# An antibody Fv against a bacterial peptidyl-prolyl isomerase

A tryptophan, the only one in the target sequence, sits on a helix among the aromatic and aliphatic side chains of the binding site. The target is a bacterial peptidyl-prolyl cis-trans isomerase, and the binder is an antibody Fv. All structures and outcomes here come from computational prediction rather than measurement, and real binding may differ.

Target sequence: MKRMKQLFLTLSFFFFVTGLSAEELLIQDTKQGLGKEAIRGTTVVVHYTGKLTNGKVFDSSVDRGEPFSFQLGQGQVIQGWERGIMGMKEGGKRKLTIPPKYGYGDRAVGPIPANSTLVFDVELIKVK

Starting design: VH: EVQLVESGAEVKKPGSSVKVSCKASGDTFSTSDISWVRQAPGQGLEWMGGIVGANGAANYAQKFQGRVTITADESTSTAYMELSSLRSEDTAVYYCARKKFIVRGTKVISTPMDVWGQGTTVTVSS VL: QSALTQPASVSGSLGQSVTISCTGSSSNNIGNTKVSWYQQHPGKAPNLMIYDSNRPSGVSNRFSGSKSGNTASLTISGLQAEDEADYYCSSYLDSYTIVFGGGTKLTVL

The predicted pose of the binder on its target:
Amino acid sequence: MKRMKQLFLTLSFFFFVTGLSAEELLIQDTKQGLGKEAIRGTTVVVHYTGKLTNGKVFDSSVDRGEPFSFQLGQGQVIQGWERGIMGMKEGGKRKLTIPPKYGYGDRAVGPIPANSTLVFDVELIKVK
Amino acid sequence: EVQLVESGAEVKKPGSSVKVSCKASGDTFSTSDISWVRQAPGQGLEWMGGIVGANGAANYAQKFQGRVTITADESTSTAYMELSSLRSEDTAVYYCARKKFIVRGTKVISTPMDVWGQGTTVTVSS
Amino acid sequence: QSALTQPASVSGSLGQSVTISCTGSSSNNIGNTKVSWYQQHPGKAPNLMIYDSNRPSGVSNRFSGSKSGNTASLTISGLQAEDEADYYCSSYLDSYTIVFGGGTKLTVL
């Protein structure tokens, strides 16, 4: 009963993923949150780990032990975050696969090569 | 504490190549960008290129494109600069210097060259 | 050719102040970049003195950096004999390309 419901939800997420193109922002909920929803204008507090497609981590707030705070919809972060975190609820987790056009584009930025696809694991800690 | 230790002085003939090493200690190589800067006798500082330790991406000054190769060995925390087809005007002191990346959220901030090697004298003479 | 222009030399008396300028070109404007300043004593590696308006730990508060339009300035107050050195400004041309000014020899009289 509970296993069948969880399996159905998993299949639903897989079906959702198959509808996206290679150049699209991919948003995969890995845990549904139950708290306040992150909407435009709210301040959100997240933990994240950012990787390149080869698995190399370029930053992690979890490793620093310090969550990151920003206001949604104000251009304070890359577009992949703006779009990918919108609609998350507190306690939720998402995996974001961000093509260059929603990331840093065709320019190298620090540890991130030009034309990089980024993979973020994001946990929404709080909506203020 | 971060230190950069370069390989010893070199005397080379025109037309040959030189490879200078730069070993980093006291910090993670993956958070560093190692730049190479040279200074000919009586002249100013000239940036040659750099390499990002995290992904091995190298960038070169246009003047040196095609003659310089910058590499890194993460397992030994060592960067290398190889300059080919040496001429007398390549006689210089070659420095390595470290920059750090600071990533916060999706913002990436580069620091200046805050740690320098002692310099490697390369003399090109026939 | 350097994309950043510095005077070849400046001088000042002990206890006085001097300012060293660093001007971008029309094609390499530094108004929106962060400029670094390095001190180099003879036979030694360069040493970072200023990044934009910030001083690294251990750098005397006699050193300050400022910028107005396409010109950055390093100001050294209360000149001491040890300040006699070469000074280089530096900036990014793009995300990963760095340039240095031609350098300024400071003589303390």

Residues are numbered sequentially along each chain. Antibody residues are marked heavy or light, and each variant is compared with the incumbent, the best design so far.

At the start, heavy CDR-H3 supplies most of the contacts, including one with target Trp81. Outside that loop, heavy Asn55 rests on target Pro113, and heavy Glu74 in the framework forms a salt bridge with target Lys56.

## Heavy T106D

Aspartate replaces heavy Thr106 of CDR-H3, which lies against target Ile78 and Trp81. The threonine's hydroxyl hydrogen-bonds to the backbone of target Ile78, and its own backbone bonds to target Tyr104. The variant scores far below the incumbent. No reliable pose emerges, plausibly because burying a carboxylate among nonpolar groups is costly.

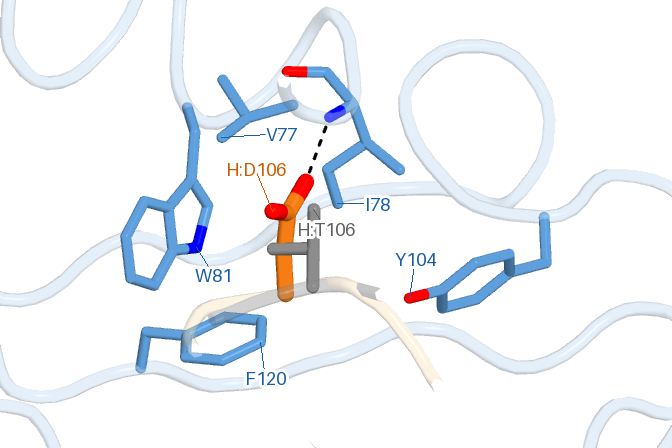
Heavy T106D near target Ile78, Trp81 and Tyr104, with the old side chain gray, the new one orange and target residues blue. Throughout, dashed lines are the polar contacts of just the one model drawn; the text follows the consensus of the predictions, so the two can differ.

## Heavy F101L

Heavy Phe101, a CDR-H3 residue resting on target Gly110 and Pro111, becomes leucine. The predicted effect is roughly neutral, and the incumbent stays.

Leucine meets target Val109 and Gly110. New contacts appear elsewhere with target Asp59, Arg107 and Phe120, while heavy Glu74 loses its salt bridge and heavy Val103 its contacts with target Asp59 and Arg64. These gains and losses may cancel.

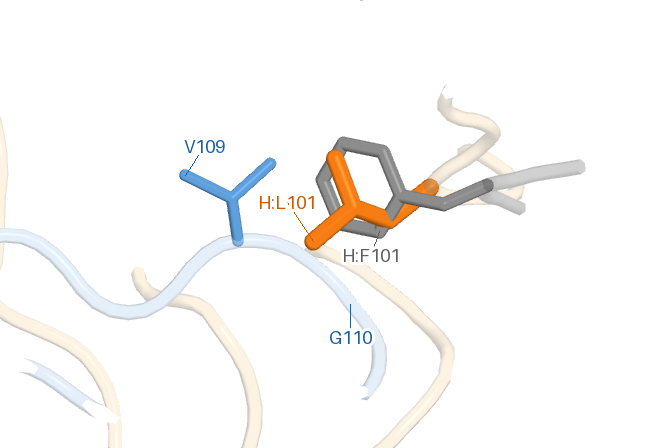
Heavy F101L beside target Val109 and Gly110, with the old binder superimposed on the new pose.

## Heavy T106I

Isoleucine takes the place of heavy Thr106, keeping a branched side chain near target Trp81 but removing the hydroxyl that bonds to target Ile78. The predicted effect is strongly negative, and the complex cannot be modelled with confidence. Hydrophobicity alone apparently does not suffice: the missing bond, the added bulk or both may matter.

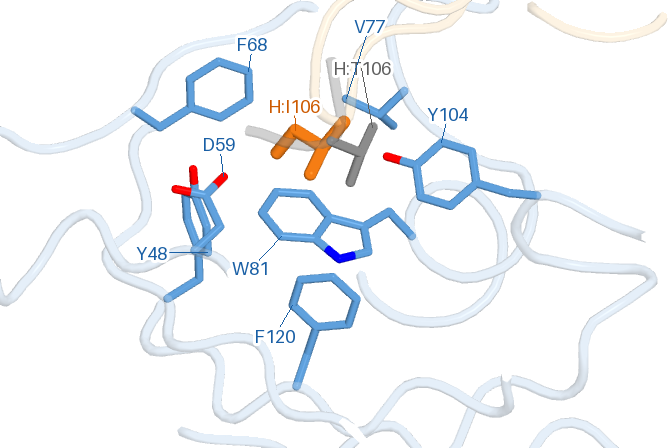
Heavy T106I among target Val77, Trp81, Tyr104 and Phe120.

## Heavy R104Q

Heavy Arg104 in CDR-H3 leans on target Arg64, bringing two positive charges together. Changed to neutral glutamine, it gives a variant that scores below the incumbent. The pose becomes uncertain, which suggests that arginine's packing is worth more than relief from the repulsion.

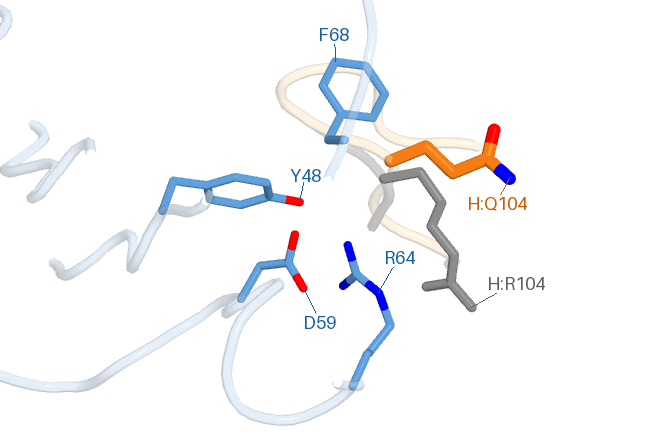
Heavy R104Q with target Tyr48, Asp59, Arg64 and Phe68.

## Heavy V108F

This mutation puts phenylalanine in place of heavy Val108, the CDR-H3 residue touching target Val109. Its predicted effect is negative. The ring may be too large for a space that suits valine, although there is no dependable pose to confirm this.

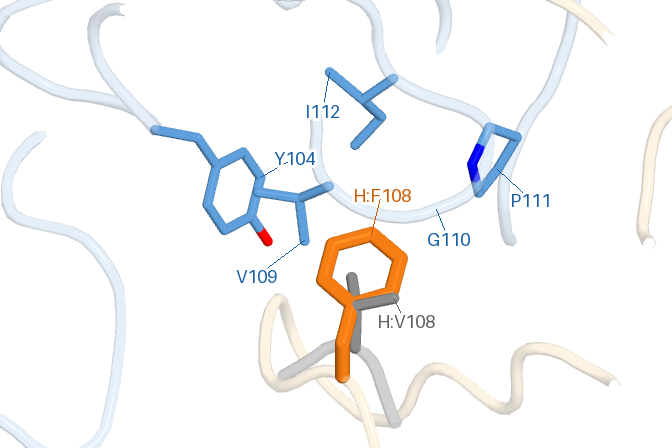
Heavy V108F near target Tyr104, Val109 and Ile112.

## Heavy T106F

Phenylalanine is tried at heavy Thr106, where the small polar side chain contacts target Ile78 and Trp81. The variant scores far below the incumbent and has no trustworthy placement. Even among aromatic neighbours, a ring probably needs too much room, and it cannot supply the hydroxyl's hydrogen bond.

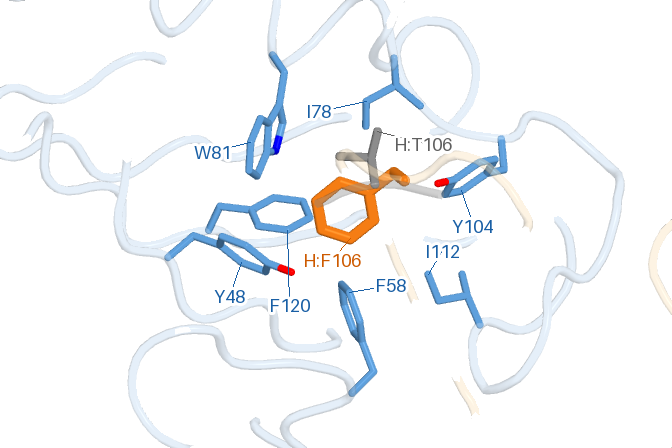
Heavy T106F among target Tyr48, Ile78, Trp81 and Tyr104.

## Heavy T106H

Histidine, a ring capable of hydrogen bonding, replaces heavy Thr106 and its hydroxyl link to target Ile78. The predicted effect is large and negative, with the binding geometry left unresolved. A polar group, it seems, must also come with the right size and reach.

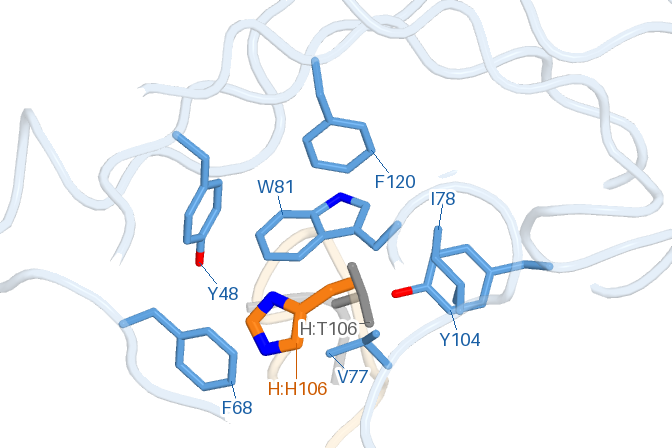
Heavy T106H beside target Val77, Ile78, Trp81 and Phe120.

## Heavy R104Y

Heavy Arg104, the like-charged neighbour of target Arg64, becomes tyrosine. The variant scores about level with the incumbent, so arginine is retained.

The ring lies against target Arg64 and Phe68. Heavy Thr106 gains contact with target Phe120 and heavy Val108 with target Tyr104, while heavy Asn55 leaves target Pro113. Taken with the glutamine result, this suggests that a long side chain with a broad, flat group matters more here than charge.

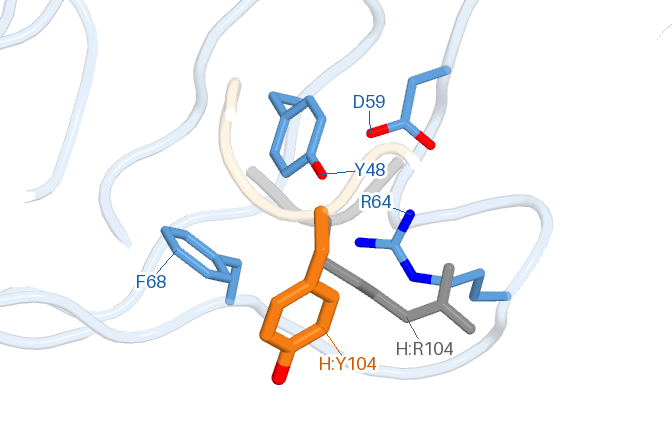
Heavy R104Y next to target Arg64 and Phe68.

## Heavy V103F

Phenylalanine replaces heavy Val103 of CDR-H3, which touches target Asp59 and hydrogen-bonds through its backbone to target Arg64. The variant scores above the incumbent and takes its place.

The ring keeps contact with target Asp59 and also reaches target Phe58, Pro111 and Ile112. Filling this largely nonpolar space between a strand and a loop probably outweighs the loss of both the backbone bond and the packing of heavy Arg104 against target Arg64.

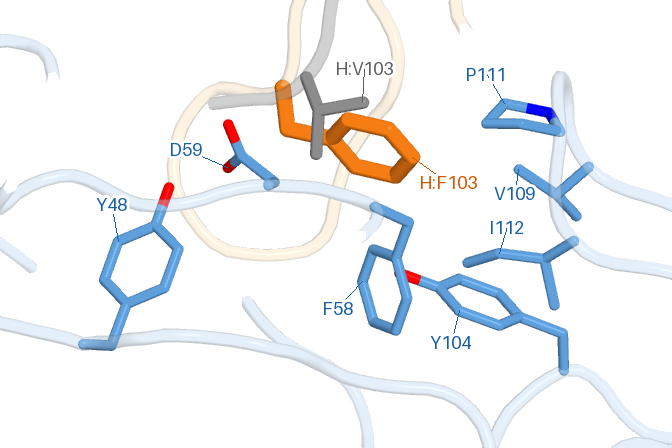
Heavy V103F among target Phe58, Asp59, Pro111 and Ile112.

## Heavy F101L/T106N

On the new incumbent, leucine replaces heavy Phe101 at target Gly110 and Pro111, while asparagine replaces heavy Thr106 at target Ile78 and Trp81. Their joint predicted effect is strongly negative, and no credible pose results. Asparagine is the likelier cause, since F101L was about neutral in the starting design, but T106N is not tested alone.

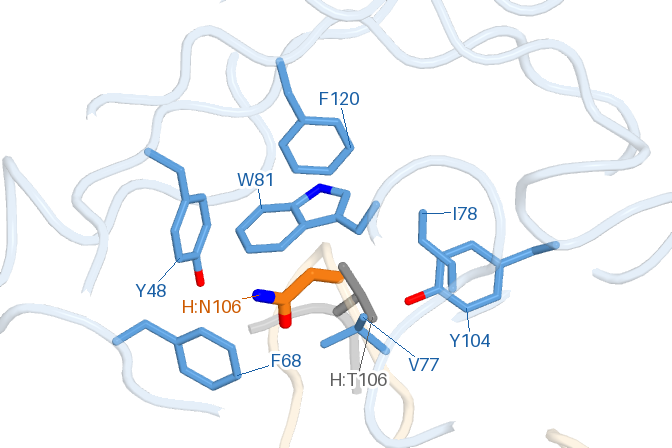
Heavy T106N with target Val77, Ile78, Trp81 and Tyr104.

## Heavy F103Y

Tyrosine adds a hydroxyl to heavy Phe103, whose ring touches target Phe58, Asp59, Pro111 and Ile112. This variant scores below the incumbent. The contact with target Ile112 disappears while the others persist, so the hydroxyl may keep the ring from settling against that nonpolar side chain.

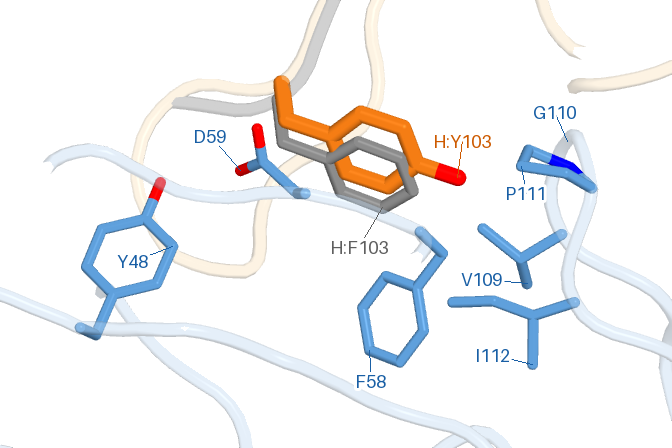
Heavy F103Y near target Phe58, Asp59, Pro111 and Ile112.

## Heavy F103Y/T106V

Tyrosine again replaces heavy Phe103 beside target Phe58 and Ile112, and valine replaces heavy Thr106, swapping the hydroxyl bonded to target Ile78 for a methyl. The pair scores far below the incumbent, and its placement is unreliable. The drop exceeds that of F103Y alone, and because valine closely matches threonine in shape, the missing hydroxyl is a likely contributor.

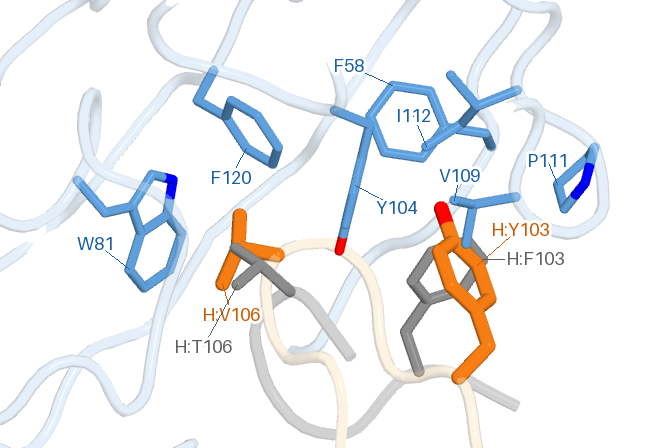
Heavy F103Y/T106V with target Phe58, Trp81, Tyr104 and Ile112.

## Heavy T106F with heavy Phe103 present

Phenylalanine again replaces heavy Thr106 at target Ile78 and Trp81, now in the design carrying V103F. The predicted effect is once more strongly negative, with no settled pose. The extra packing at heavy position 103 apparently cannot make up for the threonine.

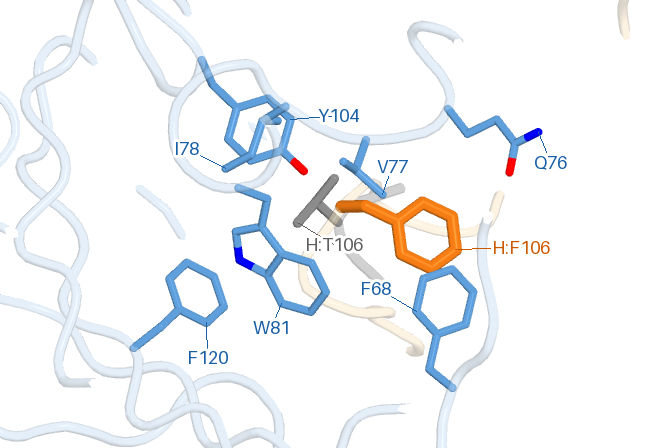
Heavy T106F near target Gln76, Val77, Ile78 and Trp81.

## Heavy A54L

In CDR-H2, heavy Ala54 only grazes target Lys56 and Pro111, and this mutation extends it to leucine. The predicted effect is positive, making the variant the incumbent.

Leucine nestles against target Leu52, Lys56, Phe58 and Pro111, and its backbone hydrogen-bonds to that lysine. Light Tyr96 in CDR-L3 also gains a hydrogen bond to the backbone of target Val109 and a contact with target Gly110. The longer side chain probably helps by covering nonpolar surface beyond alanine's reach.

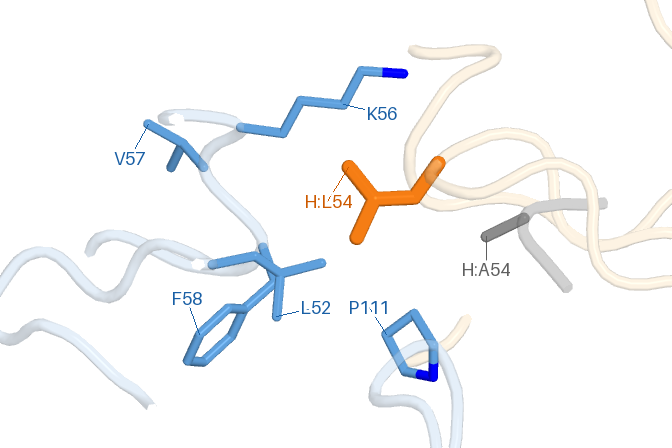
Heavy A54L beside target Leu52, Lys56, Phe58 and Pro111.

## Heavy D33F/light S95D

Heavy Asp33 in CDR-H1 becomes phenylalanine, and light Ser95 in CDR-L3 becomes aspartate. Neither original residue contacts the target consistently. The variant scores far above the incumbent, and both mutations are kept.

Heavy Phe33 still has no stable contact, and light Asp95 merely brushes target Gly110. Heavy Leu54 loses touch with target Phe58, and heavy Asn55 loses a hydrogen bond to the backbone of target Pro111. The contacts do not explain the gain. An effect on loop conformation is possible, and neither mutation can be credited separately.

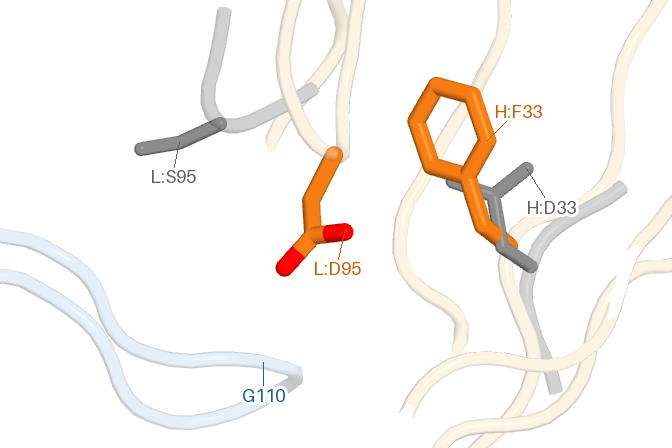
Heavy D33F and light S95D shown with target Gly110.

## The final design

The best design overall carries heavy D33F/A54L/V103F and light S95D. It scores far above the start, and its interface is predicted with confidence.

Final sequence: VH: EVQLVESGAEVKKPGSSVKVSCKASGDTFSTSFISWVRQAPGQGLEWMGGIVGLNGAANYAQKFQGRVTITADESTSTAYMELSSLRSEDTAVYYCARKKFIFRGTKVISTPMDVWGQGTTVTVSS VL: QSALTQPASVSGSLGQSVTISCTGSSSNNIGNTKVSWYQQHPGKAPNLMIYDSNRPSGVSNRFSGSKSGNTASLTISGLQAEDEADYYCSSYLDDYTIVFGGGTKLTVL

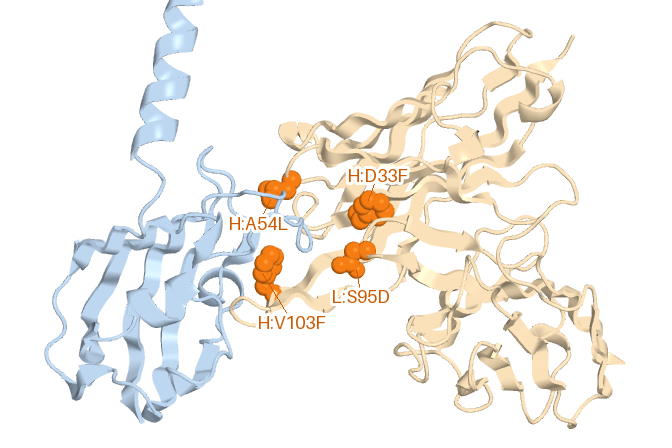
The whole final complex, with the target pale blue, the binder pale orange and the side chains that differ from the start as orange spheres.

## What this target wants from a binder

The predictions favor a CDR-H3 that sets heavy Thr106 against target Val77, Ile78 and Trp81, with its hydroxyl bonded to the isoleucine's backbone. Nearby, they prefer phenylalanine to valine or tyrosine at heavy 103, spanning target Phe58 and Ile112. Heavy 104 accepts arginine or tyrosine against target Arg64, heavy 101 accepts phenylalanine or leucine, and compact valine suits heavy 108.

Beyond that loop, leucine at heavy 54 is favored for the patch around target Leu52 and Lys56, with the heavy Glu74 salt bridge alongside and light Tyr96 at target Gly110. Heavy Phe33 and light Asp95 are favored as a pair, for reasons that remain unclear.

The predictions weigh against glutamine at heavy 104, phenylalanine at heavy 108 and a ring hydroxyl at heavy 103. Above all, they weigh against replacing heavy Thr106, since every variant lacking it scores far below its incumbent.